# An antibody Fv interface with a Corynebacterium lamin tail domain-containing protein

Target, a lamin tail domain-containing protein from Corynebacterium (possibly one domain of it): MALAVNVMAAPAIGAPASPIKINEVVTNGDEVSDWVELVNTSGVDVDISGWTAIDDGKKSVAITFPTDTSVPAGGFYRFYTENATPDGSKGFGLGGADSMTIRNTAGEEIDSFKWSKHPRILDDVNTSWSRIPDGAEDQWRECPIVCVRGLGLHVVRESVGVCHG

Starting Fv, with heavy (H:) and light (L:) chains each numbered sequentially: VH: QVQLQQSGGGLVQPGGSMKIFCAASGFTFSKYILDWVRQSPEKGLEWVAEIENKRLKYETYYAESVKGRFTITRDDSKSRMSLQMNSLRAEDTGIYYCSGVHNLQSYWGQGTTVTVSS VL: DIQLTQTPLSLPVSLGDQASISCRSSQSDSQIDSSDRLHWYLQKPGQSPKLLIYKVSNRASGVPDRFSGSGSGTDFTLKISSVEAEDLGVYFCSQEDVETTFGGGTKLEIK

The two are predicted to dock like this:
């Protein structure tokens, strides 16, 4: 039975899913850039140094996470994709029909998410695509980023899922 | 005061083409997300197409029933949106409304009738 | 994709009555949950539709508090606590998914 295990048609999955998940994508941009949040669903810090992030764009430049990049146990890591990227690259914008793919240093896909439209509701562009609850498998919905912008208070983004009230 | 004024429309034969227009009086047209919605007795309200605002880079979306035949465009310098309709079919008959959304407020034009009939 | 079924198709009322209109959405194959993207519109006789309720339960600007929306998952309701003459017309629900879908409408009319 071992011979078929070595055929490289698609990623062969024999190990548990990674504790690192894409948790939120902001495709409508803020004043700096589109951005992405990762969540670590495990109880241990995870080193993501040298991992990459990229979208579907043919001219997109993959972002490589610098040395000493980790996601704290049960915590979050946020990065800009288009400006102020973690590696200083030009990166890529996140379009209305686009994707986000995270790969480890061996080139293995850790997580991905694909969407067909910006997450806005009516003209409210202060929204994201978010996993609800944090780290949930394949349960995405739009979530207002109002907690960051719309309350008139300094709402600290605590790296827990969007819109904790 | 935002007003959406529609023009164009009328009678066209199946397989024909027509362009309809929506003009706004308002300073911030580039901030509006704009849609075409049609209405017929048989199907009620049916979304047709959407063009995003400037912030969302003017991306366009189409209902499956019109994809490939209809083209939505906008010209923010003229405060105008248009819908080019090609290869028209009888089922495209209806009252076509333009609609704009800004600051969670929805504005609709008065409607223009498109009739596709031999 | 998503289909919206409204009931009833016609709702005869007396002025001052409470009215309740239902909208049920079909199940989507998308991994994206669109339940919060449910809106209500009112089309008064001879007029274009106007936004009434957005995001399930939020009243649009200028909409009286006798209008309320509720629901989750696939089942949504618009309530009018005390119908006034200006409320007569056709009510449509709408859901923003990949494509925007409208329900078939509910006509609120005098008995």

All structures and binding effects here were computed rather than measured, and may be mistaken.

## The heavy-chain loops and CDR-L1

The first candidate combined H:Glu59Thr, H:Asn103Arg and L:Asp36Tyr. H:Glu59 had hydrogen-bonded to His118 and the Gly96 backbone (target residues carry no prefix). The H:Asn103 backbone had bonded to Asp123, and L:Asp36 had formed a salt bridge with Arg141 while lying near the like-charged Glu142. Predicted binding was reduced relative to the starting design, which remained the incumbent. The complex could not be modelled reliably, and no single replacement could be blamed.

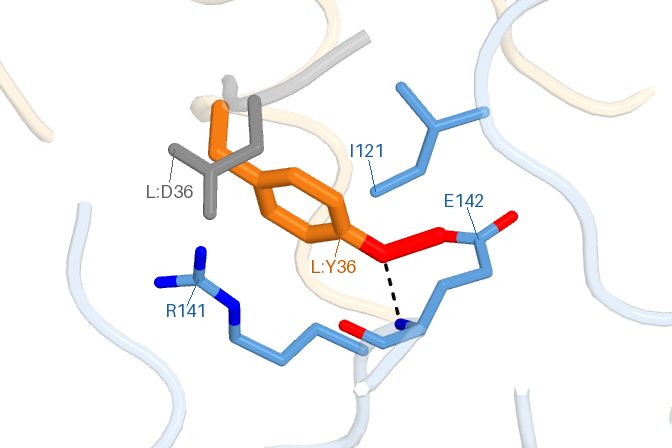
L:Asp36Tyr near Ile121, Arg141 and Glu142, with the old side chain gray, the new one orange and target residues blue. Each close-up shows one of several predicted models, with close polar atoms joined by dashes; the text goes by what most predictions agree on, which may be fewer bonds.

The next candidate carried H:Leu56Phe, H:Glu59Gln and L:Arg37Tyr. H:Leu56 had rested against Asn28, His118 and Val125, and H:Glu59 had bonded to Gly96 and His118. L:Arg37 had paired with Glu142 and hydrogen-bonded to the backbone of Pro119 and Arg120. This was a much poorer predicted binder. Its placement on the target was too uncertain to show why.

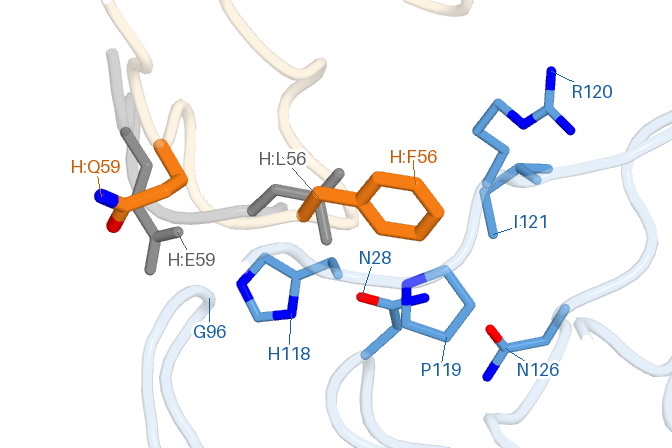
H:Leu56Phe and H:Glu59Gln, with target residues including Asn28, Gly96 and His118.

H:Glu52Arg reversed the charge of a CDR-H2 residue that had formed a salt bridge with Arg120. It was predicted to impair binding severely. No dependable pose emerged, but putting a positive charge opposite the target's arginine probably turned attraction into repulsion.

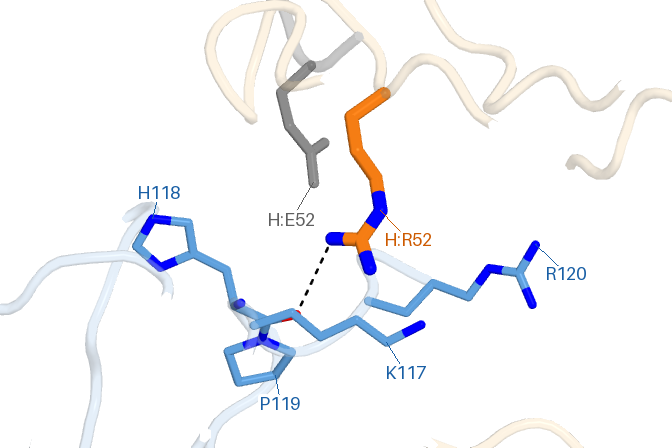
H:Glu52Arg beside the target stretch from Lys117 to Arg120.

In CDR-H3, H:Val101Lys replaced a valine that had touched Leu122 and Asp123. Predicted binding was improved, and this candidate became the incumbent. The lysine kept the Leu122 contact but brought its charge close to Arg120, which would ordinarily be unfavorable. The contacts did not explain the gain.

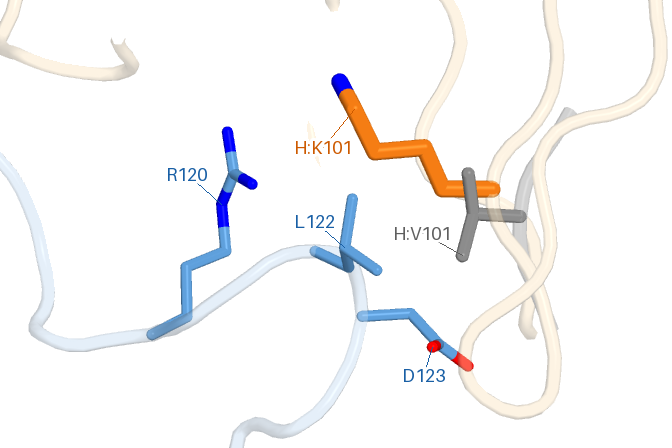
H:Val101Lys with Arg120, Leu122 and Asp123.

## CDR-L1, the aromatic patch and Glu142

L:Ile32Phe enlarged a side chain that had nestled against Phe113, Trp129 and Trp140. The candidate was a poorer predicted binder. Phenylalanine kept those partners and reached Trp115, while L:Gln31 gained contacts with Phe113 and the Lys114 backbone. The added contacts left the decline unexplained, a reminder that touching more of the target need not help.

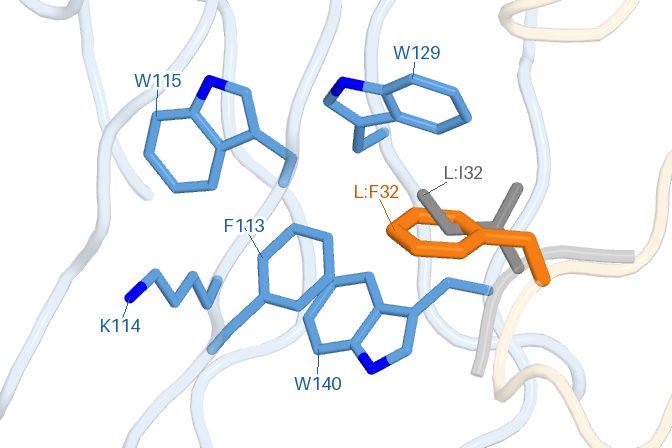
L:Ile32Phe among Phe113, Trp115, Trp129 and Trp140.

L:Arg37Gln shortened and neutralized a residue that, in this incumbent, lay against Ile121 and formed a salt bridge with Glu142. Predicted binding was greatly reduced. The glutamine only grazed Glu142, and H:Ile33 lost its packing against Arg120 and Asp123, suggesting that the disturbance spread to the heavy chain.

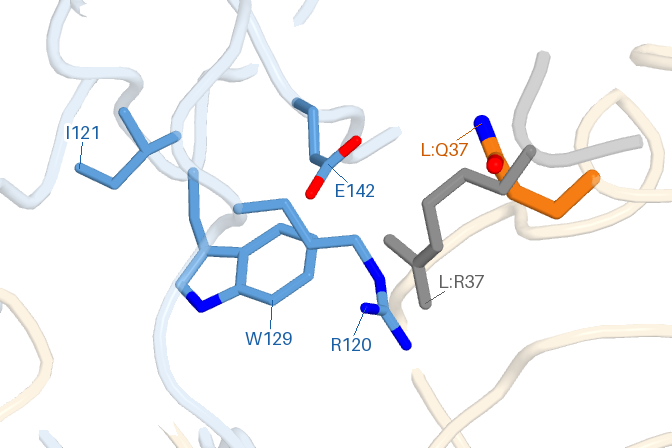
L:Arg37Gln with Arg120, Ile121, Trp129 and Glu142.

## Around the target loop from Lys117 to Asp124

H:His102Arg changed a CDR-H3 residue that had made only glancing contact with Asp123. Predicted binding was essentially unchanged, so the incumbent stayed. The arginine formed a salt bridge with Asp123, and L:Arg37 gained a bond to the Arg120 backbone. These gains may have been offset by the loss of L:Arg37's packing against Glu142 and L:Asp97's backbone bond to Lys117.

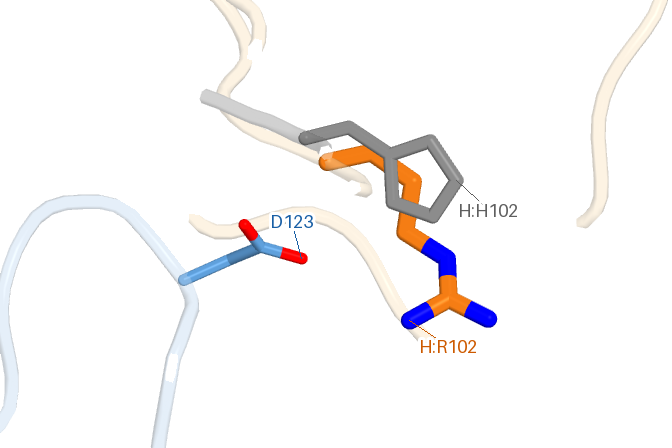
H:His102Arg beside Asp123.

H:Glu50His removed a CDR-H2 carboxylate that had formed salt bridges with Lys117 and Arg120. The result was a far poorer predicted binder, with no trustworthy model of the complex. A mostly neutral histidine presumably could not satisfy these basic residues, echoing the result at H:Glu52.

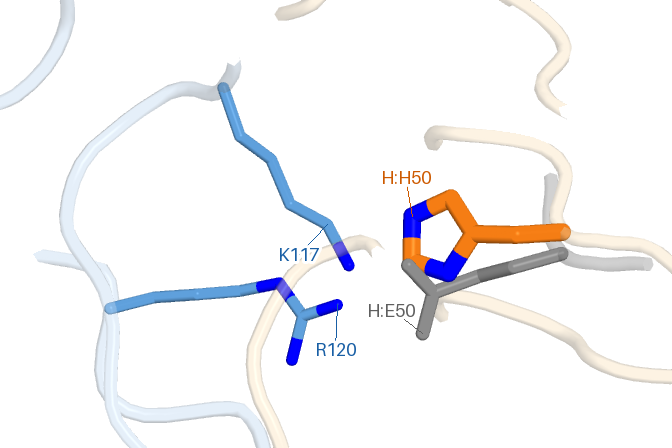
H:Glu50His laid onto the earlier design's pose, with Lys117 and Arg120.

Another candidate joined the reversion H:Lys101Val to H:Leu104Ala and L:Ser34Leu. H:Lys101 and H:Leu104 had both leaned on Leu122, the latter also bonding to Asp123 through its backbone, while L:Ser34 had no consistent partner. The set was predicted to impair binding. Valine touched Leu122 and Asp123 again, alanine kept only the backbone bond, and L:Leu34 found no lasting contact. Undoing the earlier gain and thinning the cover over Leu122 were both plausible causes.

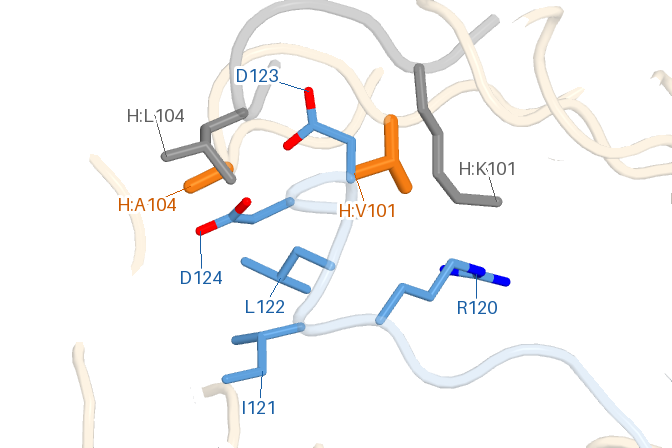
H:Leu104Ala and H:Lys101Val along the target loop from Arg120 to Asp124.

H:Ile33Val and H:Lys101Ile came together. H:Ile33, in CDR-H1, had packed against Arg120 and Asp123, and H:Lys101 had touched Leu122 close to Arg120. Predicted binding was sharply reduced. The smaller H:Val33 reached only Arg120, while H:Ile101 contacted Leu122 and Asp123 as the original valine had. This fitted a preference for lysine over a branched hydrophobe there, although the CDR-H1 replacement could also have been responsible.

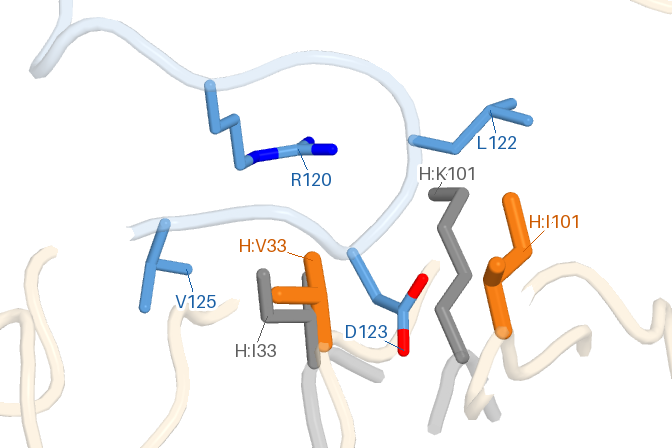
H:Lys101Ile and H:Ile33Val with Arg120, Leu122, Asp123 and Val125.

H:Leu104Arg was paired with L:Val98Gln. The leucine had contacted Leu122 and Asp123, and the CDR-L3 valine had touched Ser116 and bonded to Lys117 through its backbone. This candidate was a poorer predicted binder. Arginine kept the Asp123 bond and formed a salt bridge with Asp124, and glutamine hydrogen-bonded to Ser116. However, neither H:Arg104 nor L:His39 covered Leu122, and CDR-L3 lost its backbone bonds to Lys117. The new polar contacts apparently did not repay those losses.

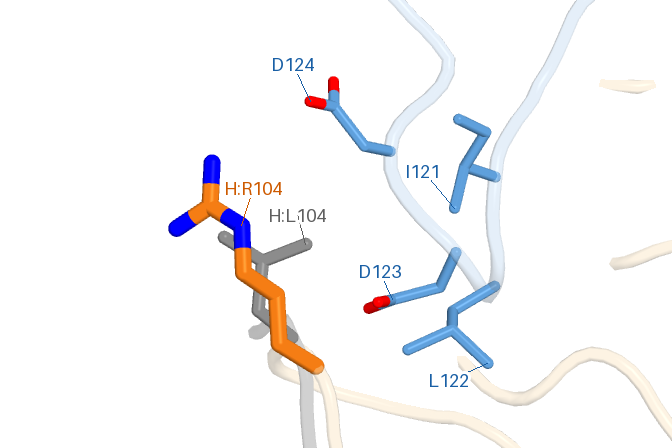
H:Leu104Arg with Ile121, Leu122, Asp123 and Asp124.

## The Trp140 strand and neighboring loops

L:Ile32Asp, L:Asp33Thr and L:Asp36Ser altered CDR-L1 together. L:Ile32 had sat on the aromatic patch, both aspartates had paired with Arg141, and L:Asp33 had shared a backbone hydrogen bond with Trp140. Predicted binding was reduced. L:Asp32 scarcely reached Trp140, L:Thr33 lay against Phe113 and Trp129 instead, and L:Ser36 merely brushed Glu142. The Arg141 salt bridges and the backbone pairing with Trp140 disappeared. The loop seemed to have shifted, perhaps because a carboxylate suited the aromatic surface poorly.

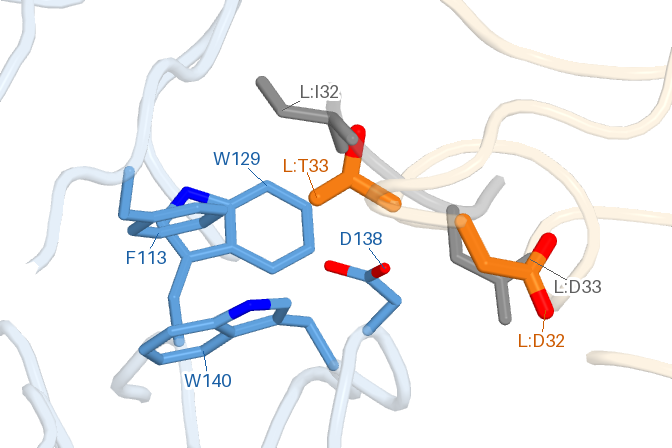
L:Asp33Thr and L:Ile32Asp near Phe113, Trp129 and Trp140, with the old binder laid onto the new pose.

H:His102Arg returned alongside L:Gln31Met. The histidine had skimmed Asp123, and L:Gln31 had paired backbone to backbone with Trp140. The combination was predicted to improve binding, and both replacements joined H:Lys101 in the incumbent. Arginine again paired with Asp123, while methionine kept the Trp140 bond and added packing against Asp138. Elsewhere, L:Arg37 lost its salt bridge with Glu142. Since H:His102Arg alone had been neutral, the methionine probably made the difference, by itself or in concert with the arginine.

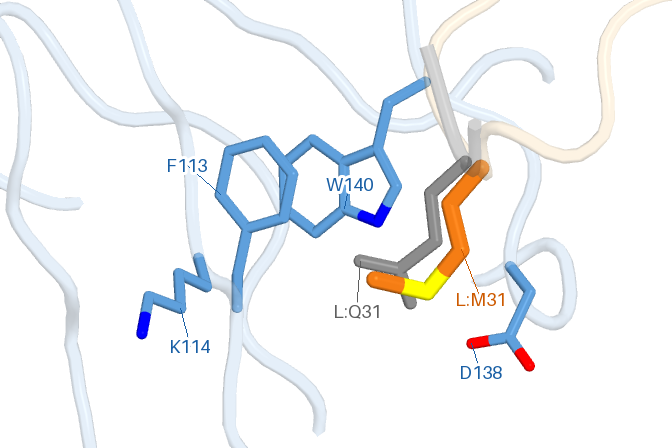
L:Gln31Met with Phe113, Lys114, Asp138 and Trp140.

L:Arg37Gln was then tried on this incumbent, where the arginine touched Ile121 and hydrogen-bonded to the backbone of Pro119 and Arg120. The candidate was a much poorer predicted binder. Glutamine hardly met Glu142, and although H:Arg102 gained a salt bridge with Asp124, H:Glu52 lost its own with Arg120. H:Ile33 and H:Arg55 also lost contacts. L:Arg37 thus appeared to help seat the whole Fv, even when it was not paired with Glu142.

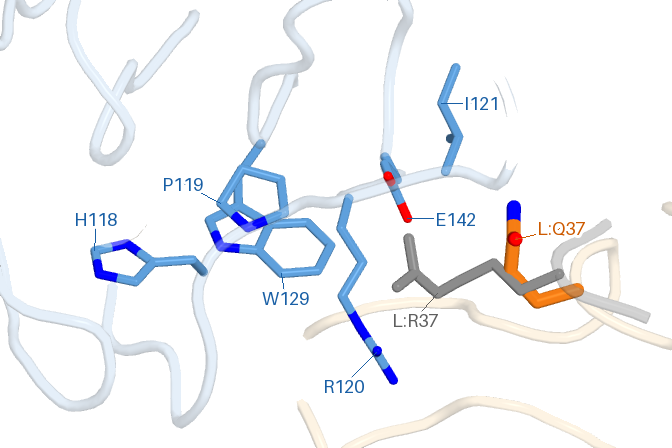
L:Arg37Gln with target residues including Pro119, Arg120, Ile121 and Glu142.

The next candidate combined L:Ile32Phe, L:Ser34Arg and L:Arg37Gln. L:Ile32 had contacted Phe113, Trp115, Trp129 and Trp140, L:Ser34 had lacked a stable partner, and L:Arg37 had held the stretch from Pro119 to Ile121. Predicted binding was improved, and all three replacements entered the incumbent. Phenylalanine rested on Phe113, Trp129 and Trp140, and L:Arg34 formed a salt bridge with Glu142. This time L:Gln37 hydrogen-bonded to Glu142 and the Arg120 backbone, and L:Glu96 gained a salt bridge with Lys117. The phenylalanine and glutamine had each impaired predicted binding alone, so L:Arg34 may have compensated by restoring positive charge near Glu142. It was never tested singly, however, and the gain belonged to the combination.

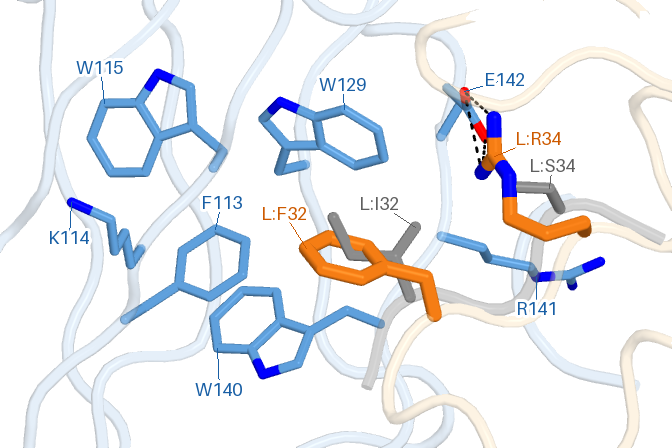
L:Ile32Phe and L:Ser34Arg with target residues including Phe113, Trp129, Trp140 and Glu142.

H:Arg55Thr was tested with L:Asp33Thr. H:Arg55 had touched Val125 and hydrogen-bonded to Asn126 and the Asn28 backbone, while L:Asp33 had lain against Arg141 and paired with the Trp140 backbone. The replacements were predicted to impair binding and were not kept. H:Thr55 retained only Val125, L:Thr33 made faint contact with Trp140, and L:Met31 lost its Asp138 packing and Trp140 backbone bond. Both candidates containing L:Thr33 lost the pairing with this strand, hinting that threonine distorted the loop, though neither isolated it.

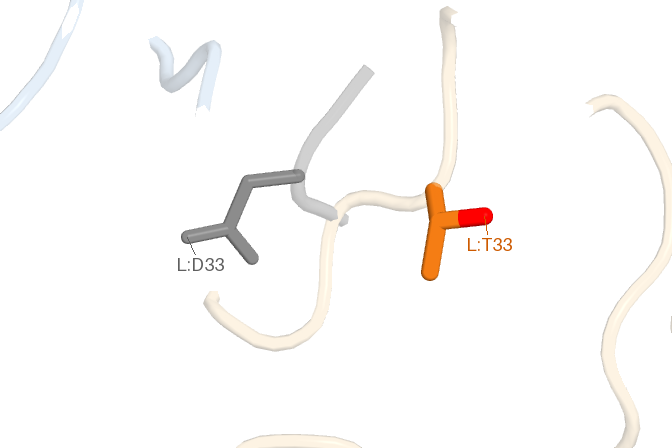
L:Asp33Thr, with the old binder laid onto the new pose and no target residue near enough to draw.

## The interface as a whole

The best design carried H:Val101Lys, H:His102Arg, L:Gln31Met, L:Ile32Phe, L:Ser34Arg and L:Arg37Gln. It was a far better predicted binder than the start, with an interface modelled at moderate confidence.

Its sequences: VH: QVQLQQSGGGLVQPGGSMKIFCAASGFTFSKYILDWVRQSPEKGLEWVAEIENKRLKYETYYAESVKGRFTITRDDSKSRMSLQMNSLRAEDTGIYYCSGKRNLQSYWGQGTTVTVSS VL: DIQLTQTPLSLPVSLGDQASISCRSSQSDSMFDRSDQLHWYLQKPGQSPKLLIYKVSNRASGVPDRFSGSGSGTDFTLKISSVEAEDLGVYFCSQEDVETTFGGGTKLEIK

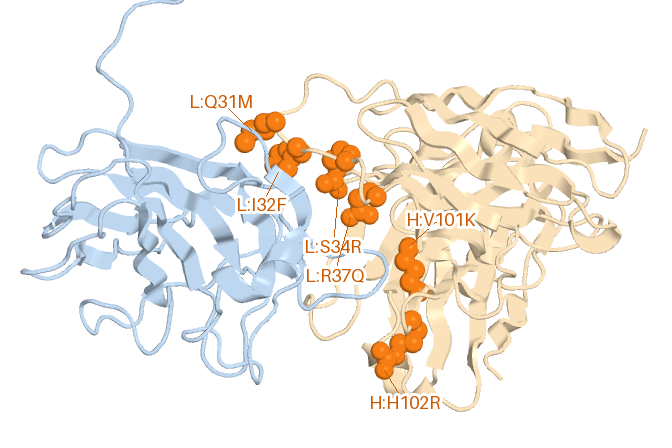
The whole final complex, with the target pale blue, the binder pale orange and side chains that differ from the start as orange spheres.

Along the target's Lys117 to Asp124 loop, the predictions favored acidic side chains at H:Glu50 and H:Glu52, facing Arg120 and, for the former, Lys117. They also favored designs that kept H:Ile33 against Arg120 and Asp123, and Leu122 covered by H:Leu104 and L:His39. H:Lys101 was preferred to valine for reasons the contacts did not reveal, whereas the H:Arg102 salt bridge brought no benefit alone.

In CDR-L1, the predictions favored backbone pairing of L:Met31 and L:Asp33 with Trp140, a hydrophobic side chain between them on the aromatic patch, and an arginine in the vicinity of Glu142, either L:Arg37 or L:Arg34. L:Phe32 and L:Gln37 were favored only together with L:Arg34. The changes to avoid, on these predictions, were removing the acids opposite Arg120, trading Leu122 packing for polar contacts, disrupting the Trp140 pairing, and giving up L:Arg37 without a nearby positive charge to take its place.